An arginine juts from a helix of competence protein TfoX, from Bacteroidota, amid leucines, an alanine and a proline-bearing loop. This mixed surface is the target of an antibody Fv. The structures are computer predictions, and every outcome is calculated from their interfaces rather than measured.

Target, possibly a single domain: MNQLDESGFIALTRMPNIGITLAEHLHEAGIKNPEEFRSIGSEKAFLRIQALMPDACLSQLYALEGAIQGIRWHSLDHGRKEELRFFYNQLNPSSL

Starting design: VH: EVQLVESGGGLVQPGGSLRLSCAASGFTYRRYRDTWVRQAPGKGLEWIGYIFSSGGSTYYASWAKSRSTISRDTSKNTVYLQMGSLRAEDMAVYYCARIVAPGSDDTFAWGQGTTVTVSS VL: AIRMTQSPSSFSASTGDRVTITCQASESIYSLLSWYQQKPGKAPKLLIYYDDNLASGVPSRFSGSGSGTDFTLTISSLQPEDFATYYCAQDIFYRQPQIVFGGGTKVEIK

Co-folded model of the target and the binder:
Amino acid sequence: MNQLDESGFIALTRMPNIGITLAEHLHEAGIKNPEEFRSIGSEKAFLRIQALMPDACLSQLYALEGAIQGIRWHSLDHGRKEELRFFYNQLNPSSL
Amino acid sequence: EVQLVESGGGLVQPGGSLRLSCAASGFTYRRYRDTWVRQAPGKGLEWIGYIFSSGGSTYYASWAKSRSTISRDTSKNTVYLQMGSLRAEDMAVYYCARIVAPGSDDTFAWGQGTTVTVSS
Amino acid sequence: AIRMTQSPSSFSASTGDRVTITCQASESIYSLLSWYQQKPGKAPKLLIYYDDNLASGVPSRFSGSGSGTDFTLTISSLQPEDFATYYCAQDIFYRQPQIVFGGGTKVEIK
């Protein structure tokens, strides 16, 4: 990991809801800093993570969206949570 | 440098089975999918299935589910494809490929392929 | 079942031509689309990943675009080494995880 990657990783961990584990998942999915993450959005970021980790869960999707909005995930608007739940339920991760 | 080498191809009888190996070397990524794809002579690419490095979950094309098994020996860094009930339409070049995170030189590495011929 | 319709299936072109190849998914899905180049007797080579990102070492004359159901590979000025068969592939995590290839587009010398 070079200096730019390390700096971007640290910046990711400072976003709301983003701890070391989820920042690692973002990095492993090729999302190296907050600017890239915001540009990609929560749903596409989740898909990239799931492409490598089939057990990615709904709470991680909420965490990603809250991070982009700059809020804790439990503060997400109900309508947005339902949109994300619908998106998540369309996916068929590890059970098949 | 990542290298994938398929082996186990050759001539098989109808109704028989195949067991292909894909040995990976030079690889340092911990999260990836190992994928089997085939190509019949003069035809396009056809996905068979893949296995995740994380958790070992496997997924197959609907036509392949009933007669195929993908497995992994992590100690040998090798992924396998077992396929039974072979028919003439299974004659193809079989490729393995490894899907990793973008931003590396080996984001989606392919092996050279191994040829399976089904006798008539 | 999710299908990828790739068009055209083949065409003839001259060095220097702008080439456009399309793939259309049967459904608007949250997927990751890739483009591959394959020359006779060789394994496929990745050109574009995640819809529009250029793979390492691929010349800048190649570009990907599109979203939802409609995706395009463009070669801005065709070179002699670009005569090959091109495939799109959709990496799907929707309902049943799978990879679906397009039927291929053979680019031939005019």

Numbering runs sequentially along each chain. Antibody residues are labelled VH or VL; unlabelled residues belong to the target. The starting design is the first lead.

## Trial 1: VH 33 and 52

VH p.Arg33Tyr replaces a hydrogen-bond donor to Ala51's backbone, and VH p.Phe52Arg replaces a ring resting on Leu52 and Pro54. By the model's reckoning, this variant binds far more weakly than the current lead. No reliable pose emerges, and either change could be responsible.

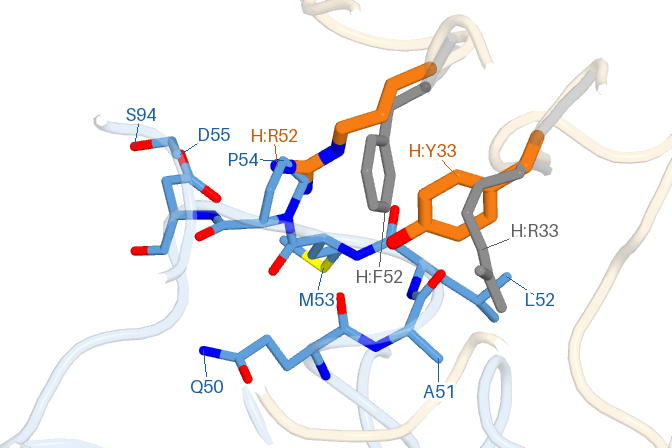
VH p.Arg33Tyr and p.Phe52Arg laid onto the earlier pose near Ala51, Leu52 and Pro54, with old side chains gray, new ones orange and target residues blue. In every panel, a dashed line is a polar contact in that particular model; some don't hold up in repeat predictions, and the text doesn't count them.

## Trial 2: VH 52 and 102

VH p.Phe52Glu alters the same ring, while VH p.Pro102Leu replaces a CDR-H3 proline touching Ala29 and Gly30. Binding drops sharply, per the model. The complex cannot be placed confidently; a charge against nonpolar residues or a loosened loop might explain it.

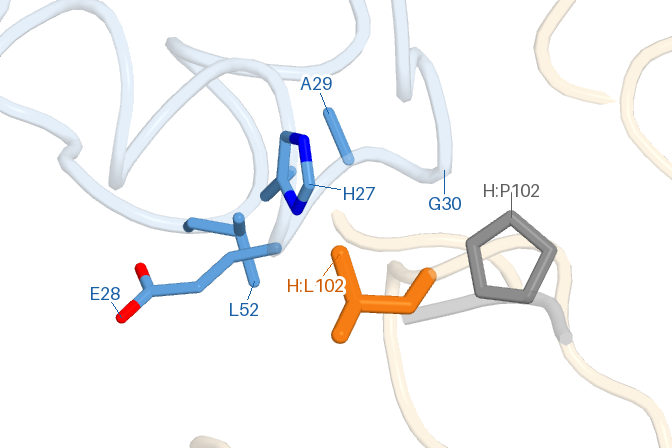
VH p.Pro102Leu near Glu28, Ala29 and Gly30.

## Trial 3: VL 31

VL p.Ser31Glu changes a residue whose backbone hydrogen-bonds to Lys44. The prediction is essentially no change in binding. That bond survives, as suits a main-chain contact, and the glutamate adds no salt bridge.

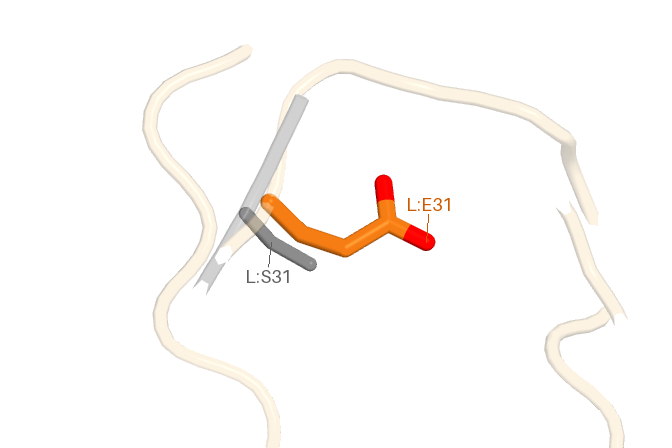
VL p.Ser31Glu, with no target residue close enough to draw.

## Trial 4: VL 91

VL p.Asp91Leu changes a CDR-L3 residue with no steady target contact. The model rates the variant about level with the current lead. The leucine meets Ala51, apparently too small a gain to matter. The starting design remains the lead.

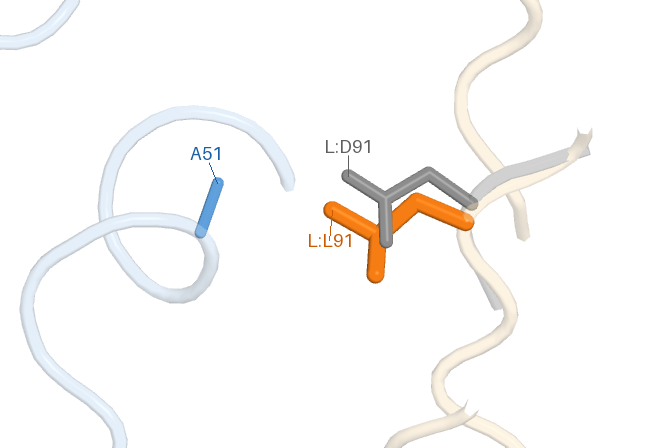
VL p.Asp91Leu beside Ala51.

## Trial 5: VH 104 and VL 29

VH p.Ser104Leu and VL p.Ile29Arg replace residues that make no lasting target contact. Predicted binding rises, and both are carried forward. VL Arg29 forms a salt bridge with Glu43 and lies against Phe87, while VH Leu104 only grazes Lys32. VL Ser28 gains a backbone hydrogen bond to Lys44 as VL Asp51 loses its salt bridge there. Arginine's long stem and charged tip suit these neighbours, but neither change is tested alone.

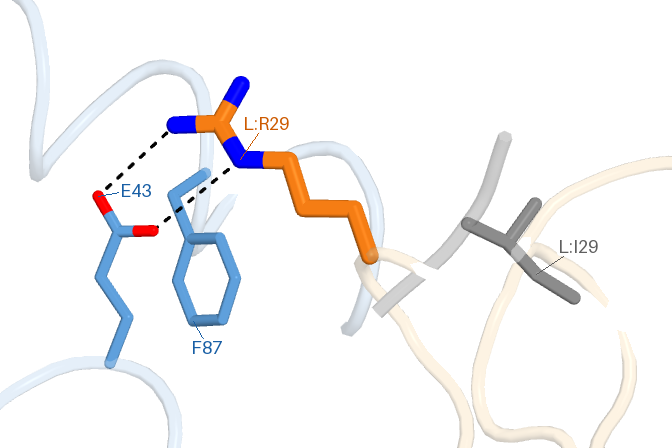
VL p.Ile29Arg with Glu43 and Phe87.

## Trial 6: CDR-H3 and CDR-L2

VH p.Pro102Ile and p.Leu104His alter light contacts with Ala29 and Gly30, and with Lys32, respectively. VL p.Tyr50Lys removes a ring lying on Arg48, and VL p.Asp51Thr changes a residue skimming Lys44. The result is a much worse predicted binder. With no dependable pose, repulsion between the new lysine and Arg48 is only one possibility.

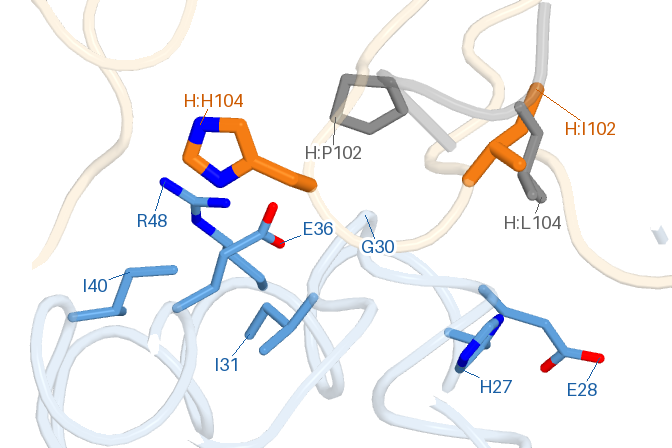
VH p.Pro102Ile and p.Leu104His laid onto the earlier pose near His27, Glu28 and Gly30.

## Trial 7: VL 29 and 50

VL p.Arg29Met replaces the partner of Glu43 and Phe87, and VL p.Tyr50Leu replaces the ring on Arg48. By the model's estimate, binding is far weaker. The methionine holds no steady contact, the leucine scarcely reaches Arg48, and the CDR-L1 backbone bonds to Lys44 disappear. The VL grip seems to loosen as a whole.

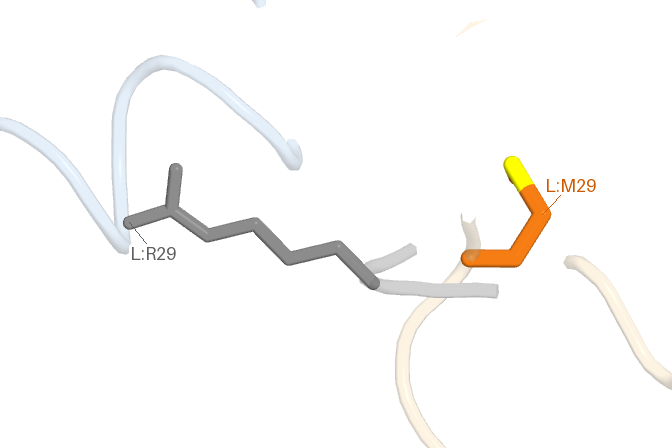
VL p.Arg29Met, with the old binder laid onto the new pose and no target residue close enough to draw.

## Trial 8: VL 30 and 51

VL p.Tyr30Ile changes a ring contacting Phe87, Gln90 and Leu91; VL p.Asp51Gln changes the residue skimming Lys44. Binding holds steady, per the model, and the lead stays. Isoleucine keeps those contacts and adds Leu47, suggesting that nonpolar bulk suffices, while glutamine has no steady partner. VL Arg29 loses its contacts, a cost perhaps offset by new packing elsewhere.

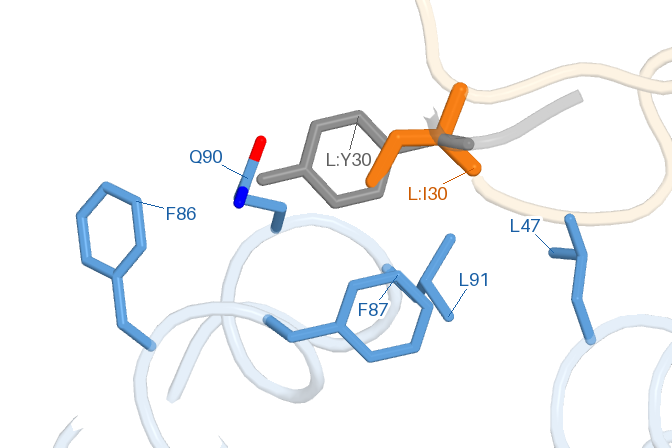
VL p.Tyr30Ile among Leu47, Phe87, Gln90 and Leu91.

## Trial 9: VH 52 and VL 93

VH p.Phe52Leu replaces the ring on Ala51, Leu52 and Pro54, and VL p.Phe93Arg replaces one on Leu47 and Ala51. This makes a far worse binder in prediction. The leucine retains only Pro54, and VH Arg33 loses its hydrogen bond. The arginine keeps the old contacts and bonds to Gln50, but its charge may sit poorly on this nonpolar patch.

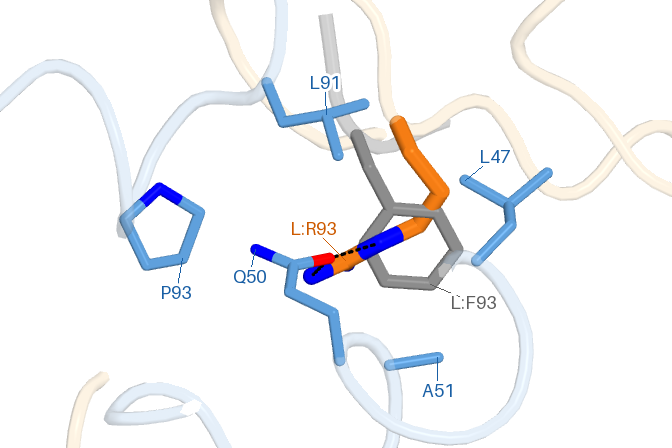
VL p.Phe93Arg near Leu47, Gln50 and Ala51.

## Trial 10: VH 57 and VL 93

VH p.Ser57Asn alters a faint contact with Pro54, and VL p.Phe93Ala removes the ring on Leu47 and Ala51. The model judges the variant much weaker than the current lead. Asparagine is just as peripheral as serine, whereas alanine no longer reaches Leu47 and VL Arg29 disengages. Lost hydrophobic coverage is the likelier cause.

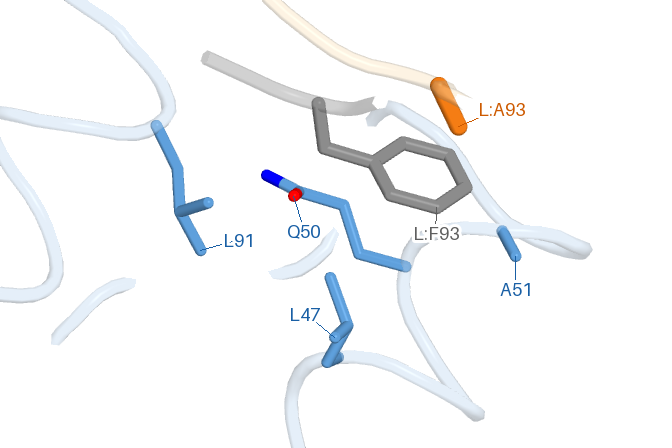
VL p.Phe93Ala near Leu47 and Ala51.

## Trial 11: VH 57 and VL 30, 51 and 94

VH p.Ser57Leu and VL p.Asp51Gly change residues brushing Pro54 and Lys44, respectively. VL p.Tyr30Phe alters the ring on Phe87, Gln90 and Leu91, and VL p.Tyr94Asn replaces one on Gln90. Modelled binding stays about the same, so none is kept. Phenylalanine preserves its predecessor's contacts, so the hydroxyl looks dispensable. Leucine settles on Pro54, glycine loses touch and asparagine makes only glancing contacts, effects that may cancel.

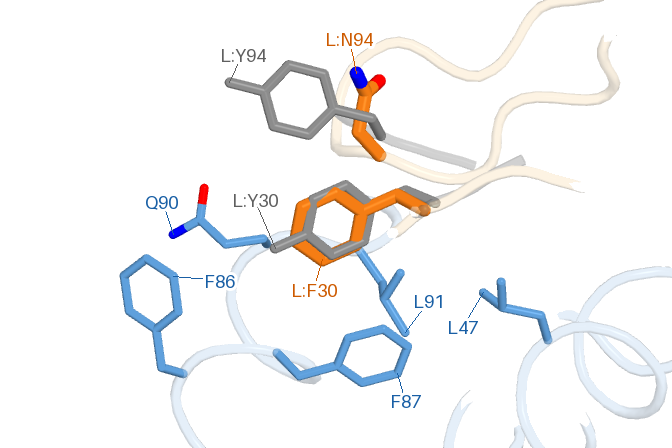
VL p.Tyr30Phe and p.Tyr94Asn near Phe87, Gln90 and Leu91.

## Trial 12: VH 33

VH p.Arg33Glu reverses the charge of the residue that touches Ala51 and bonds to its backbone. The prediction is a far worse binder. The glutamate finds no steady contact and the pose shifts. Ala51 lies near a helix end, where exposed carbonyls welcome a positive donor, which probably explains the arginine's value.

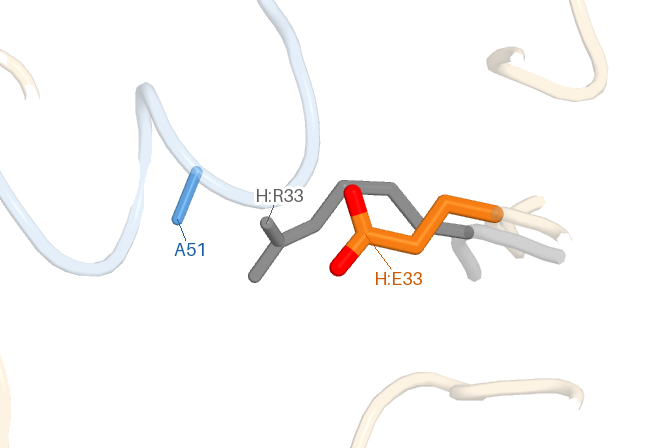
VH p.Arg33Glu near Ala51.

## Trial 13: VH 31, 101 and 103 and VL 28

VH p.Arg31Ser removes a salt bridge to Glu28 and contact with Met53. VH p.Ala101Ser and p.Gly103Tyr change residues touching Glu28 and grazing Lys32, respectively, and VL p.Ser28Tyr changes one backbone-bonded to Lys44. By the model's reckoning, binding is far weaker. VH Ser101 bonds to Glu28's backbone and VH Tyr103 reaches Asp5, His27 and Lys32, but the other new residues lose contact. The pose shifts, breaking the VH Arg33 and VL Arg29 interactions, which may outweigh the gains.

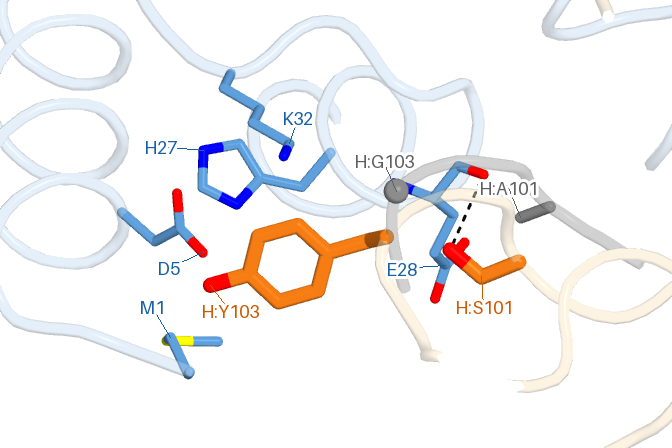
VH p.Gly103Tyr and p.Ala101Ser near Asp5, His27, Glu28 and Lys32, with the old binder laid onto the new pose.

## Trial 14: VH 32 and 57 and VL 32 and 93

VH p.Tyr32Thr and p.Ser57Ala alter slight contacts with Leu52 and Pro54, respectively. VL p.Leu32Pro replaces a residue on Leu47 and Arg48, and VL p.Phe93Asn replaces the ring on Leu47 and Ala51. Binding falls steeply, per the model. The VH contacts remain slight, but proline disengages and asparagine keeps only Ala51. Uncovering Leu47 is a plausible cause.

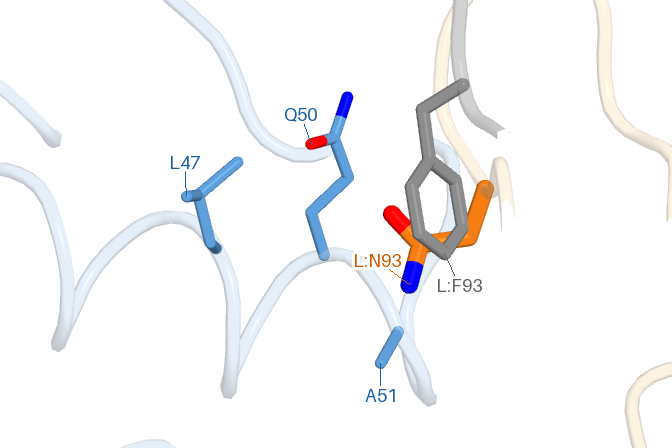
VL p.Phe93Asn near Leu47 and Ala51, with the old binder laid onto the new pose.

## Trial 15: VL 50

VL p.Tyr50Arg replaces the ring on Arg48. The outcome is a much worse predicted binder. The new arginine still touches Arg48 but brings like charges together, and VL Arg29 loses its contacts. Since lysine and leucine also appeared in weaker variants, the likely preference is for an aromatic face against Arg48.

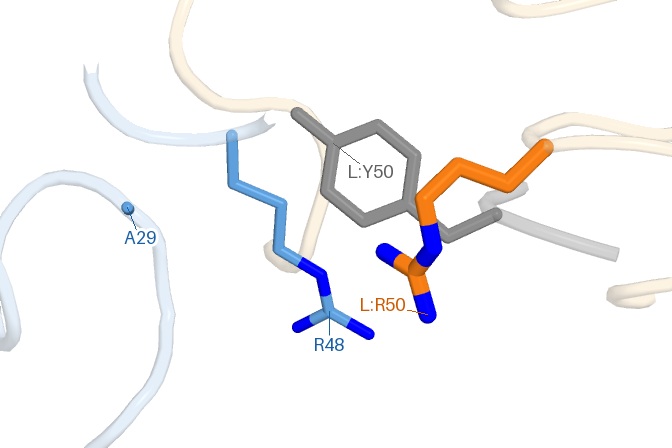
VL p.Tyr50Arg beside Arg48 and Ala29.

## Trial 16: VL 97

VL p.Pro97Met changes a CDR-L3 residue with no steady target contact. The model rates this variant stronger, and it becomes the current lead. Methionine reaches Gln50, its flexible side chain probably adding buried surface without costing existing contacts.

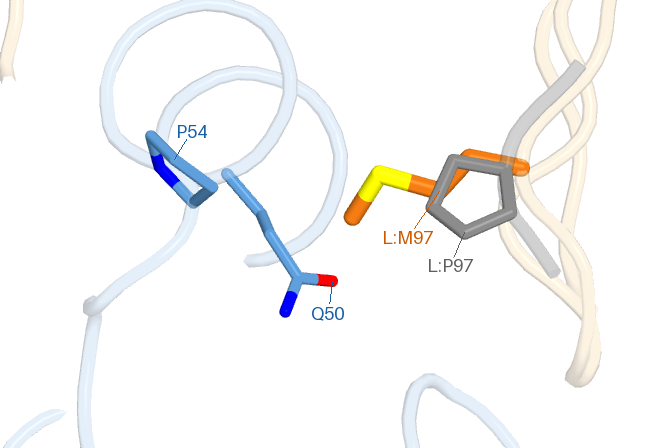
VL p.Pro97Met near Gln50 and Pro54.

## Trial 17: VH 57 and VL 53, 91 and 94

VH p.Ser57Arg and VL p.Asn53Tyr replace residues brushing Pro54 and Arg48, respectively. VL p.Asp91Leu changes a residue without steady contact, and VL p.Tyr94Leu replaces the ring on Gln90. Computed binding rises, and all four are carried forward.

VH Arg57 lies on Pro54, bonds to its backbone and forms a salt bridge with Asp55. VL Tyr53 rests against Arg48 and hydrogen-bonds to it. Elsewhere, VH Tyr29 engages Glu28 and VH Arg30 pairs with Glu24. The leucines make only slight contact, so the arginine and tyrosine are the likelier contributors, though neither is isolated.

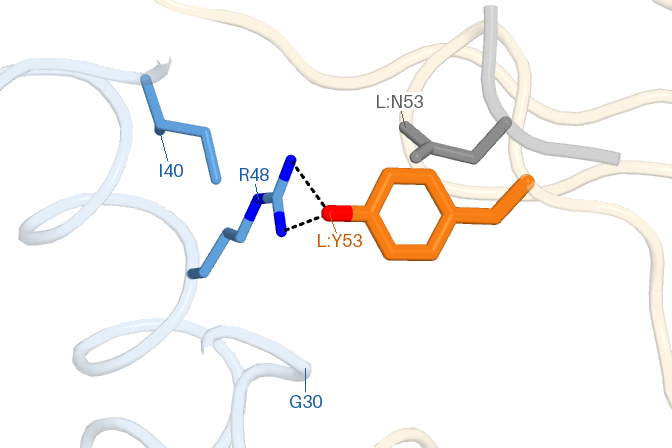
VL p.Asn53Tyr near Arg48, Gly30 and Ile40.

## Trial 18: VH 52 and VL 53

VH p.Phe52Leu replaces the ring on Leu52 and Pro54, and VL p.Tyr53Glu replaces the tyrosine bonded to Arg48. The prediction is a worse binder. Glutamate forms a salt bridge with Arg48 but gives up the ring's packing, and leucine again keeps only Pro54. The new charge pairing apparently cannot repay the lost surface.

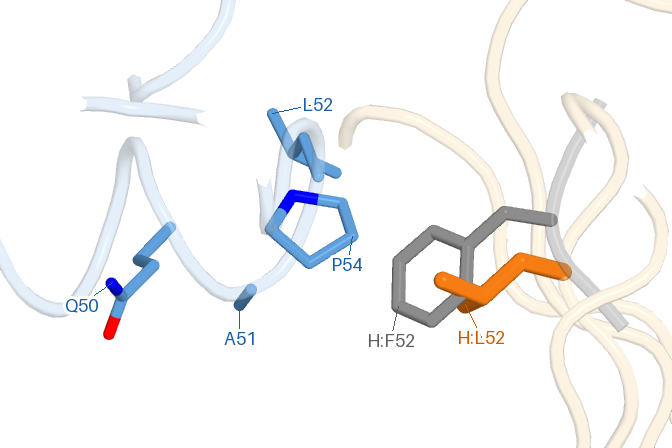
VH p.Phe52Leu near Leu52 and Pro54.

## What the target wants

The best design comes from trial 17, with a confidently modelled interface and far stronger predicted binding than the start. It carries VH p.Ser57Arg and p.Ser104Leu, and VL p.Ile29Arg, p.Asn53Tyr, p.Asp91Leu, p.Tyr94Leu and p.Pro97Met.

Final design: VH: EVQLVESGGGLVQPGGSLRLSCAASGFTYRRYRDTWVRQAPGKGLEWIGYIFSSGGRTYYASWAKSRSTISRDTSKNTVYLQMGSLRAEDMAVYYCARIVAPGLDDTFAWGQGTTVTVSS VL: AIRMTQSPSSFSASTGDRVTITCQASESRYSLLSWYQQKPGKAPKLLIYYDDYLASGVPSRFSGSGSGTDFTLTISSLQPEDFATYYCAQLIFLRQMQIVFGGGTKVEIK

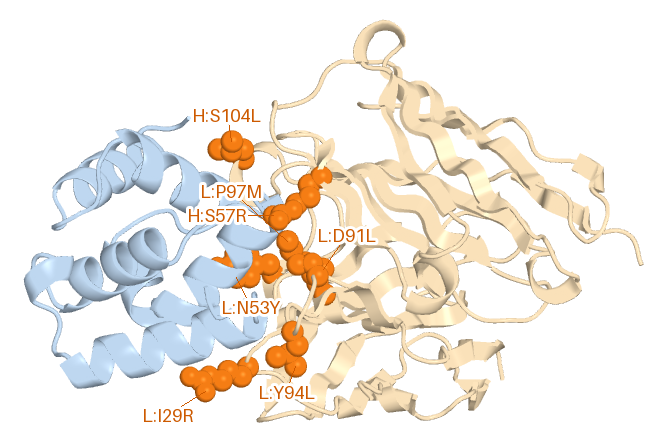
The final complex, with the target pale blue, the binder pale orange and changed side chains as orange spheres.

The predictions favor aromatic rings at the centre: VH Phe52 on Leu52 and Pro54, VL Phe93 on Leu47 and Ala51, and VL Tyr50 and Tyr53 on Arg48. They also favor arginine at VH 33 for Ala51's backbone, and at VH 31, VH 57 and VL 29 for Glu28, Asp55 and Glu43. Methionine at VL 97 adds contact with Gln50, VL Leu32 helps cover Leu47, and VL 30 accepts several bulky, largely nonpolar side chains. VL 31, 51 and 91 appear tolerant.

The clearest predicted hazards, each tested alone, are a negative charge at VH 33 and a positive one at VL 50. Evidence from combined changes also argues against shrinking or charging VH Phe52 and VL Phe93, even when a new polar contact results.